# Side-chain replacements in a minibinder against a bacterial chaperone-domain protein

The starting design was a 63-residue minibinder of helices and long loops, for which no reliable position on the target could be modelled. That target was a bacterial ubiquinol-cytochrome c chaperone domain-containing protein.

Target sequence: MILSSYIFTCQLNALTDGITMPLLPSSVNGFWKKVYRTNGESLCLSALHQARTPYFYETWNVPDTMEGRFDCAVLHMCLLLRNIKGPIAQSAFDAFFSYTELTLREMGVGDLKVGKQVKNCAKFFYGALKAYEDGLEGRESLEEAIIRNLYGNTHSLWADEVGNYVRTCDHLLKEQDGQKKEGQGVSWPALGV

Starting binder sequence: MFRKPYFDPDDIDEDDLNEPPGPGTIEPPDPSRYSDDDDEELRRIMRGVNAQLNRLWRRRDAR

Structure prediction before any mutation:
């Protein structure tokens, strides 16, 4: 299956041949709605791709479970949404919850139970977004937000290093926002070495 | 998948619940897939998430 959601940005040094404009827009307003949806989906996928970096699980000991992987994805989505806005940000958010529901269904969550699981995911997202925003703005400890929201409220020796990574992401995404004018994607810090 | 929520939905900021929907507000998944109680609670949580995002974006504009 070709993942149409697997769209790369040129800022990742791997411009994919799969970046395409919607075919045959029916109107100018319809065309721009499709463009915003596609770009937001690409930004969401870049955050999800970054969250899959083995370094989080192998070096920083984020739990390599469905929950830990979801929590890492939420962290990157919070960083993304903090640094973009408007229709493209809403589109990235929509894509994330569509991806979350799809993932739950692929794990075997049936139609009768998927709503409860999406509700639980939305609860985690609400709390994480508030905690990371407060931590990044200095109203609360970012490292404690990381322990709670990424490490499942379990002690982590890596919270300070993850905190430095999160602040680096926030800085780089903020810098890229000031330079994004023609629908360019985002880049994330490389991990490894 | 069964997770303990570490955030109590009763701790959602009251101002978030009163925030009118912004442009591009996420609609809950198709209500026919959820019990009525789950659908109402999901809508409440999503209003809170949308309120946080709108407030975050307004702060960006004020800079």
């Amino acid at each position: 299956m070709i993942l149409s959601s697997y769209i790369f940005t040129c800022q990742l040094n791997a411009l994919t041949d799969g970046i395409t404009m919607p075919l045959l827009p029916s109107s100018v307003n319809g065309f721009w709605k499709k463009v915003y949806r596609t770009n937001g989906e690409s930004l969401c996928l870049s955050a999800l791709h970054q969250a899959r970096t083995p370094y989080f699980y192998e070096t920083w000991n984020v739990p390599d479970t469905m929950e830990g992987r979801f929590d890492c994805a939420v962290l990157h989505m919070c960083l993304l949404l903090r640094n973009i806005k408007g229709p493209i940000a809403q589109s990235a958010f929509d894509a994330f919850f569509s991806y979350t529901e799809l993932t739950l269904r692929e794990m075997g969550v049936g139609d009768l139970k998927v709503g409860k699981q999406v509700k639980n995911c939305a609860k985690f997202f609400y709390g994480a977004l508030k905690a990371y925003e407060d931590g990044l703005e200095g109203r609360e400890s970012l490292e404690e937000a990381i322990i709670r929201n990424l490490y499942g409220n379990t002690h982590s020796l890596w919270a300070d290093e993850v905190g430095n990574y999160v602040r680096t992401c926030d800085h780089l995404l903020k810098e890229q926002d000031g330079q994004k004018k023609e629908g360019q994607g985002v880049s994330w810090p490389a991990l490894g070495v | 998948m069964f997770r303990k929520p570490y955030f109590d939905p009763d701790d959602i900021d009251e101002d978030d619940l009163n925030e009118p929907p912004g442009p591009g507000t996420i609609e809950p998944p198709d209500p026919s897939r959820y019990s009525d109680d789950d659908d109402e609670e999901l809508r409440r949580i999503m209003r809170g998430v949308n309120a946080q995002l709108n407030r975050l974006w307004r702060r960006r504009d004020a800079r």

The structures and binding effects described here, however plausible, were computed rather than measured. Each mutant was built on, and compared with, the best design so far, termed the template. Residues cited with numbers up to 63 belong to the binder, and all others to the target.

## 1. Arg33 to Glu, Ile45 to Tyr, Gly48 to Ile

Introducing Arg33 to Glu, Ile45 to Tyr and Gly48 to Ile decreased the predicted affinity. These replacements reversed a charge in helix 2 and added bulk to helix 3. Neither design could be placed reliably, so no contacts explained the decline.

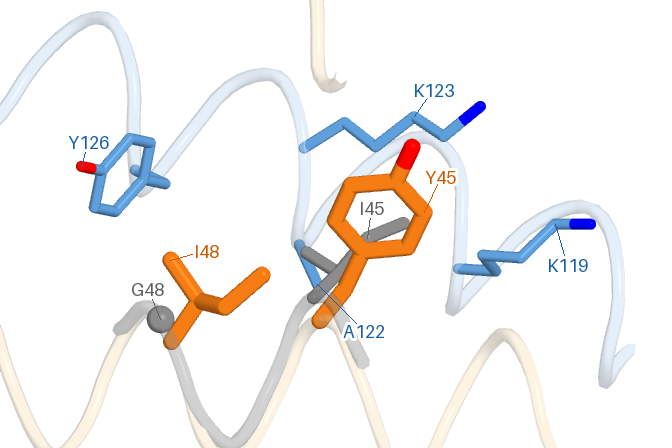
Ile45 to Tyr and Gly48 to Ile near target Lys123 and Tyr126, with old side chains gray, new ones orange and target residues blue. Here and below, any dashes link polar atoms that lie close in one sampled model; the text counts only contacts that most of the models share.

## 2. Ile26 to Tyr, Pro28 to Ser

For Ile26 to Tyr with Pro28 to Ser, the predicted verdict was an improved binder. A defined pose emerged, with Tyr26 lying against target Phe97, Ser98 and Glu101. Both new loop residues hydrogen-bonded to Glu101, whose carboxylate is a natural partner for hydroxyl groups. This mutant became the template.

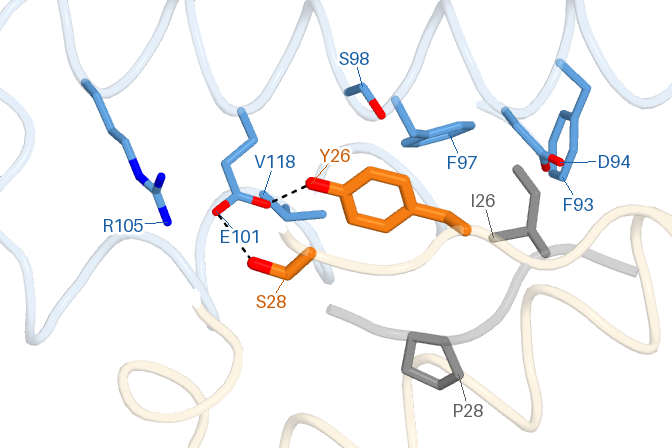
Ile26 to Tyr and Pro28 to Ser near target Phe97, Ser98 and Glu101.

## 3. Thr25 to Asp, Ile45 to Leu

The model suggested that Thr25 to Asp with Ile45 to Leu left affinity lower than before. Thr25 had grazed target Asp94, while Ile45 had rested against Lys119, Ala122 and Lys123. The mutant lacked a dependable pose, possibly because Asp25 brought a negative charge toward Asp94.

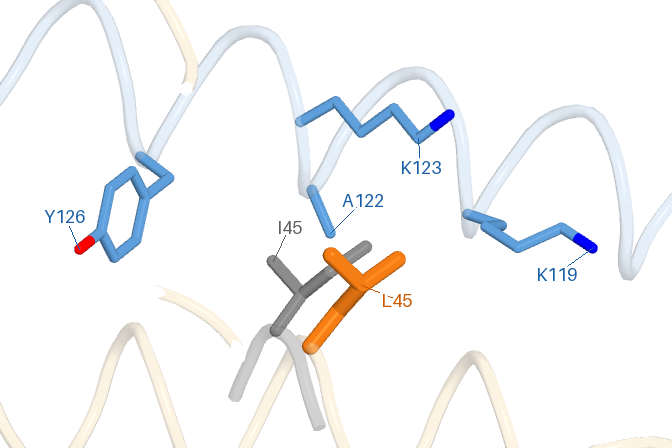
Ile45 to Leu near target Lys119, Ala122 and Lys123.

## 4. Tyr6 to Phe, Ser28 to Arg, Arg60 to Lys

Introducing Tyr6 to Phe, Ser28 to Arg and Arg60 to Lys reduced the computed affinity. In the template, Tyr6 met target Arg148, Ser28 hydrogen-bonded to Glu101, and Arg60 bonded to Asn83 and the Arg82 backbone. The pose became uncertain, perhaps because the new side chains could not reproduce those bonds.

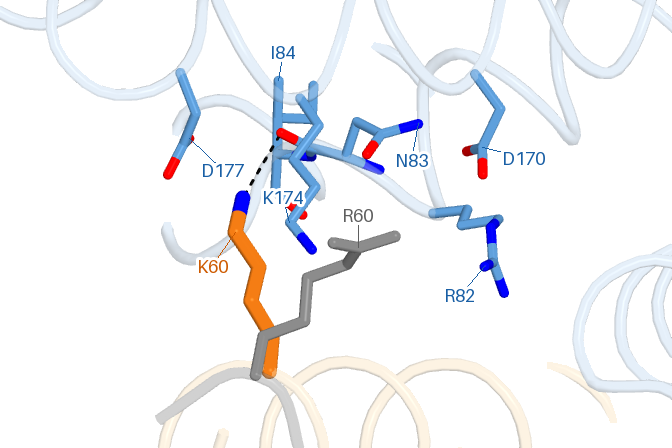
Arg60 to Lys near target Arg82 and Asn83.

## 5. Pro29 to Ile, Pro31 to Ile, Leu56 to Tyr

The mutant combining Pro29 to Ile, Pro31 to Ile and Leu56 to Tyr was predicted to be a better binder. Pro29 had only brushed target Glu101, whereas Ile29 packed against Phe97; position 31 made no lasting contact in either design. Tyr56 kept the leucine's contact with Glu133 and also reached Arg82, forming a hydrogen bond to its backbone that a leucine side chain cannot supply. The pose shifted, bringing binder Phe2 onto target Phe70, and all three replacements were carried forward.

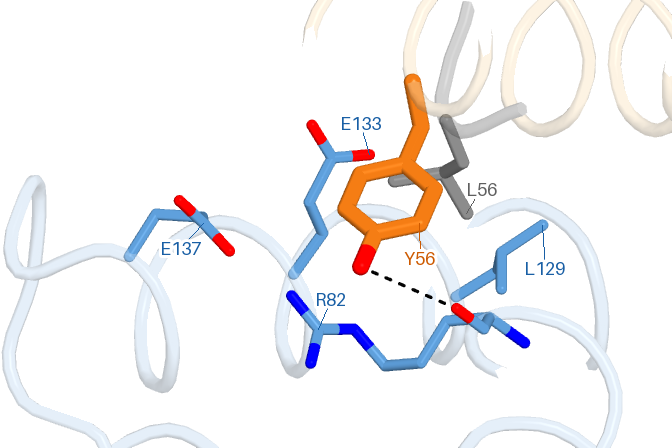
Leu56 to Tyr near target Arg82 and Glu133.

## 6. Tyr26 to Ile, Leu53 to Arg

In the model, Tyr26 to Ile with Leu53 to Arg left affinity higher than before. As the pose moved again, residue 26 exchanged target Gln90 for the hydrophobic Leu81 and Phe93, and its backbone bonded to Tyr126. Arg53 preserved the leucine's packing against Leu81 and Leu129 while adding a hydrogen bond to the Leu81 backbone. Arginine plausibly suited this site by pairing an aliphatic stem with a polar tip. Both replacements entered the template.

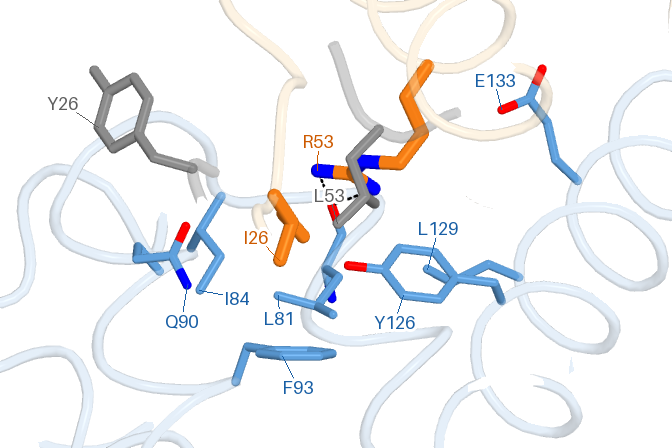
Tyr26 to Ile and Leu53 to Arg near target Leu81, Phe93 and Leu129.

## 7. Met46 to Arg, Tyr56 to Arg

Introducing Met46 to Arg and Tyr56 to Arg decreased the expected affinity. Residue 46 stayed against target Tyr126. Arg56 retained the tyrosine's contacts but placed a positive charge beside target Arg82, a likely source of repulsion. Elsewhere, binder Tyr34 lost its packing against Val118.

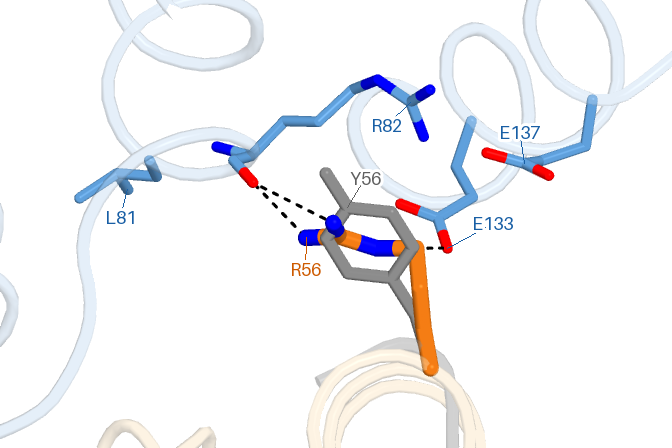
Tyr56 to Arg near target Arg82 and Glu133.

## 8. Glu27 to Thr, Arg60 to Asp

For Glu27 to Thr with Arg60 to Asp, the computed verdict was a severely impaired binder. Residue 27 kept its backbone bond to target Gln90, but Asp60 lost the arginine's hydrogen bonds to Arg82 and Asn83. Aspartate is short and cannot donate such bonds, making it the likelier cause, although it was not tested alone.

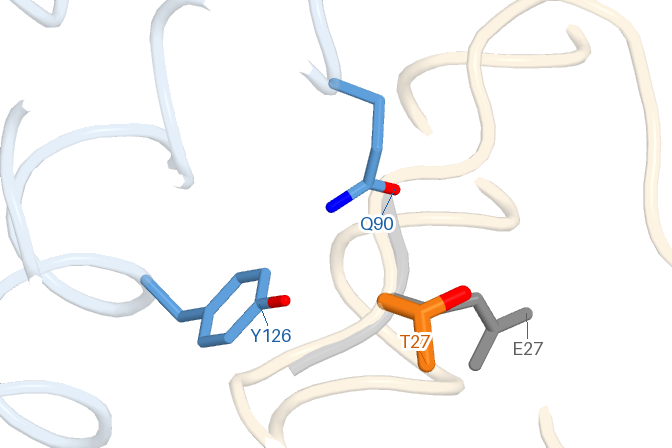
Glu27 to Thr near target Gln90 and Tyr126.

## 9. Met1 to Val, Val49 to Trp

The model indicated that Met1 to Val with Val49 to Trp lowered affinity. Residue 1 remained marginal to the interface. Trp49 kept the valine's contacts with target Tyr126 and Leu129 but lost Lys130, and the backbones of binder Ile26 and Ser28 no longer bonded to Tyr126. The large indole may have crowded this junction of loop and helix.

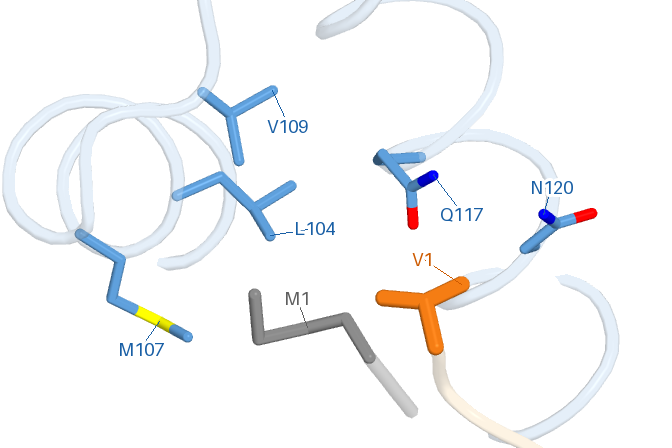
Met1 to Val near target Gln117 and Asn120.

## 10. Pro23 to Leu, Ile29 to Val, Asn50 to Ile

Introducing Pro23 to Leu, Ile29 to Val and Asn50 to Ile weakened predicted binding. Residue 23 lost its light contact with target Lys85 and Gly86, and the shorter Val29 gave up Phe97 and Val118. Ile50 reached Phe93, whereas asparagine had merely skimmed Tyr126, but in the shifted pose this apparently did not offset the losses.

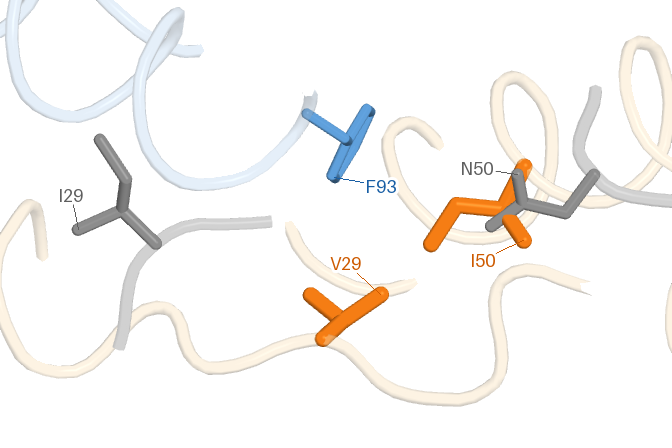
Ile29 to Val and Asn50 to Ile with target Phe93, the old binder laid onto the new pose.

## 11. Ile45 to Leu, Met46 to Arg

Ile45 to Leu with Met46 to Arg gave a binder predicted to be roughly equivalent. Leu45 retained target Lys123 and added Tyr126, which residue 46 still contacted, although the loop's backbone bonds to Tyr126 disappeared. This tolerance hinted that Asp25 and Arg56 had caused the declines in mutants 3 and 7, though mutant 3 had a different template. Neither replacement was kept.

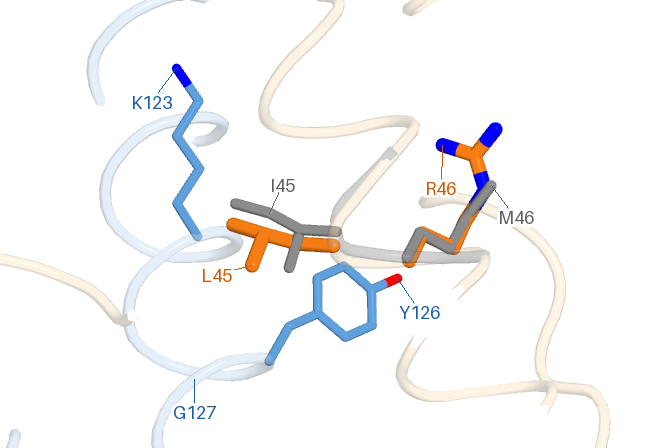
Ile45 to Leu and Met46 to Arg near target Lys123 and Tyr126.

## 12. Met46 to Trp

The model suggested that Met46 to Trp left affinity far lower than before. Tryptophan still lay against target Tyr126, but the pose shifted and binder Ile26 lost its hold on Leu81, Phe93 and Tyr126. Since flexible methionine and arginine had both been accommodated, rigid bulk was the probable difficulty.

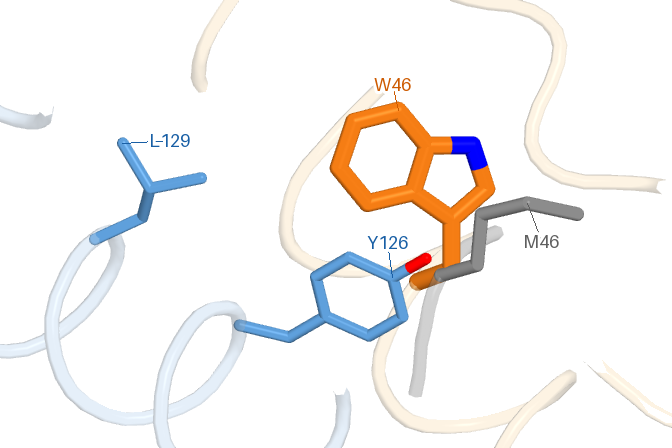
Met46 to Trp near target Tyr126 and Leu129.

## 13. Lys4 to Ala, Glu27 to Met

Introducing Lys4 to Ala and Glu27 to Met left predicted affinity essentially unchanged. Residue 4 only grazed target Phe124 in either form, while Met27 traded a backbone bond to Gln90 for glancing contacts. Neither original side chain appeared essential, and the template stood.

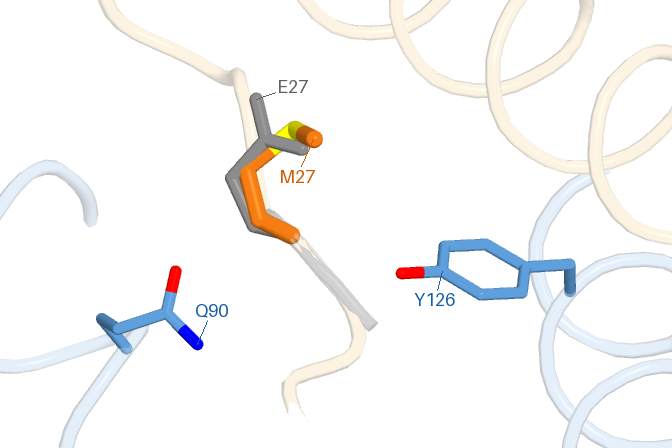
Glu27 to Met near target Gln90 and Tyr126.

## 14. Pro23 to Asp, Ile26 to Glu, Arg53 to Ser

For Pro23 to Asp, Ile26 to Glu and Arg53 to Ser, the prediction was a greatly impaired binder. No reliable pose remained. Pro23 had been peripheral, but Ile26 and Arg53 had together covered target Leu81, Phe93 and Leu129. A carboxylate and a small serine were presumably poor partners for that hydrophobic surface.

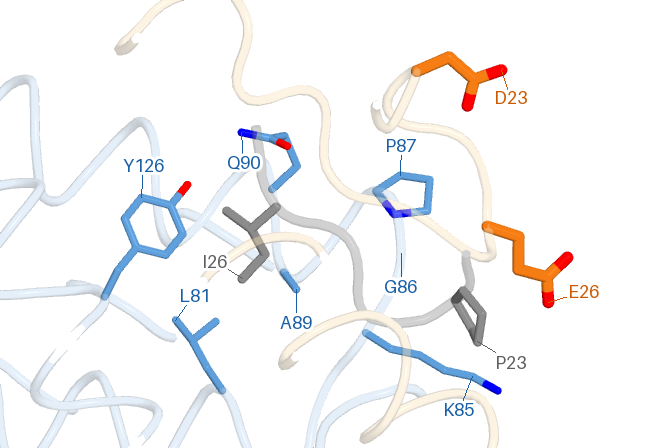
Ile26 to Glu and Pro23 to Asp near target Leu81, Gly86 and Tyr126, the mutant laid onto the earlier pose.

## 15. Asp30 to Ile

According to the model, Asp30 to Ile raised affinity. Aspartate had made no persistent contact, whereas isoleucine packed against target Phe97 and Glu101. It probably both covered the aromatic ring and removed a negative charge from an acidic neighbourhood. Binder Ile29 released Phe97, but its backbone and Ser28 gained hydrogen bonds to Asp94. This mutant became the template.

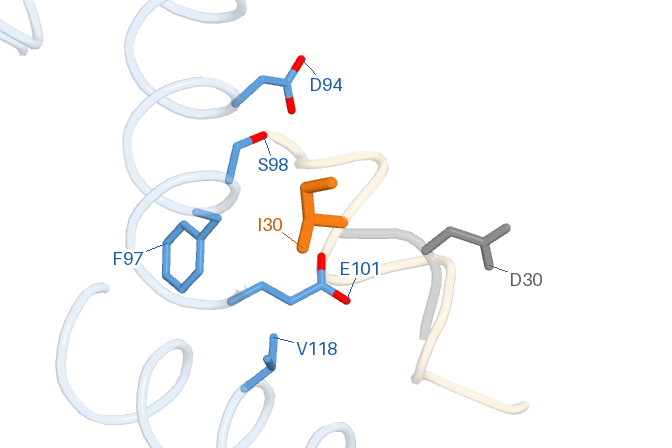
Asp30 to Ile near target Asp94, Phe97 and Glu101, the old binder laid onto the new pose.

## 16. Met1 to Ser, Ile26 to Asn

Introducing Met1 to Ser and Ile26 to Asn sharply decreased the computed affinity. Met1 had rested on target Met66 and Phe70, and Ile26 on Ala89, Phe93 and Tyr126. In the altered pose, Ser1 scarcely reached Gln117 and Asn26 had no stable partner. Lost hydrophobic packing was the likely cause, though the two effects could not be separated.

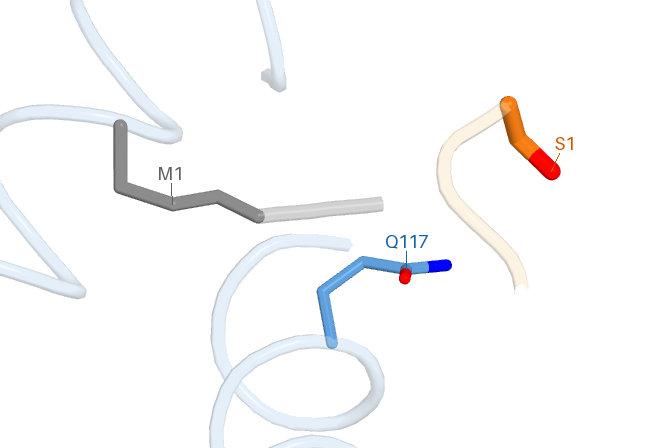
Met1 to Ser near target Gln117, the old binder laid onto the new pose.

## 17. Lys4 to Ile, Arg33 to Asn

Lys4 to Ile with Arg33 to Asn was predicted to give a poorer binder. Residue 4 stayed at the fringe near target Phe124. The short, neutral Asn33 lost the arginine's salt bridge to Glu101, and binder Ile30 also lost contact with that residue, suggesting that the bridge had steadied helix 2.

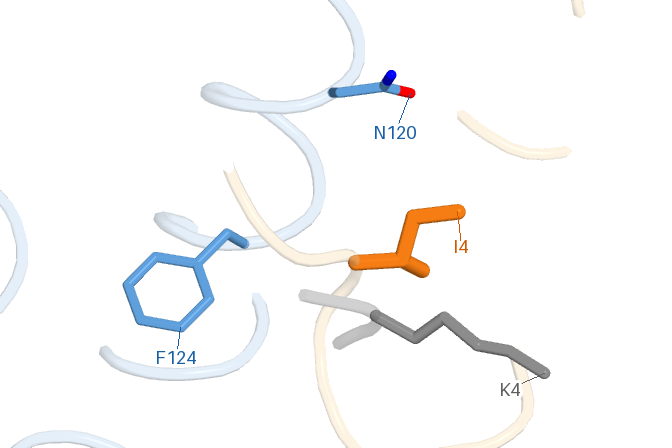
Lys4 to Ile near target Asn120 and Phe124.

## The best design and the target's preferences

Mutant 15 was the best design, with a confidently modelled interface and far better predicted binding than the start. It carried Ser28, Ile29, Ile30, Ile31, Arg53 and Tyr56, with the original Ile26 restored.

Final binder sequence: MFRKPYFDPDDIDEDDLNEPPGPGTIESIIISRYSDDDDEELRRIMRGVNAQRNRYWRRRDAR

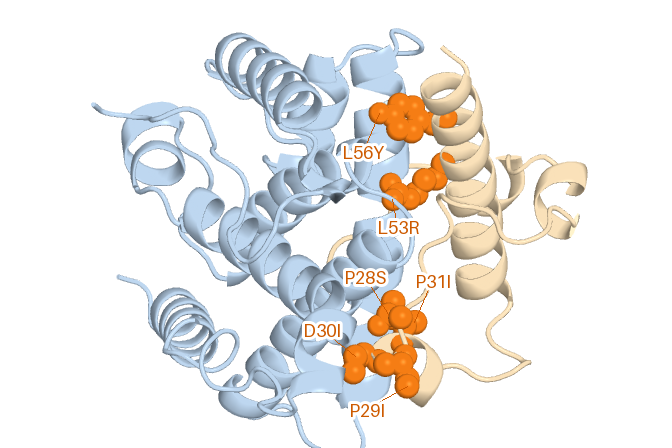
The final complex, with the target pale blue, the binder pale orange and side chains differing from the start as orange spheres.

The predictions favored hydrophobic side chains at binder positions 26, 30 and 31, covering the target surface around Phe93 and Phe97. Beside them, a small hydrogen-bond donor at 28 and a positive charge at 33 complemented Asp94 and Glu101. Along helix 3, they favored modest or flexible side chains at 45, 46 and 49 against Tyr126, followed by long donors (Arg53, Tyr56 and Arg60) reaching the target backbone between Leu81 and Ile84.

They disfavored tryptophan at 46 and, on the less direct evidence of combined replacements, tryptophan at 49, glutamate or asparagine at 26, a positive charge at 56, and removal of the arginines at 33, 53 and 60.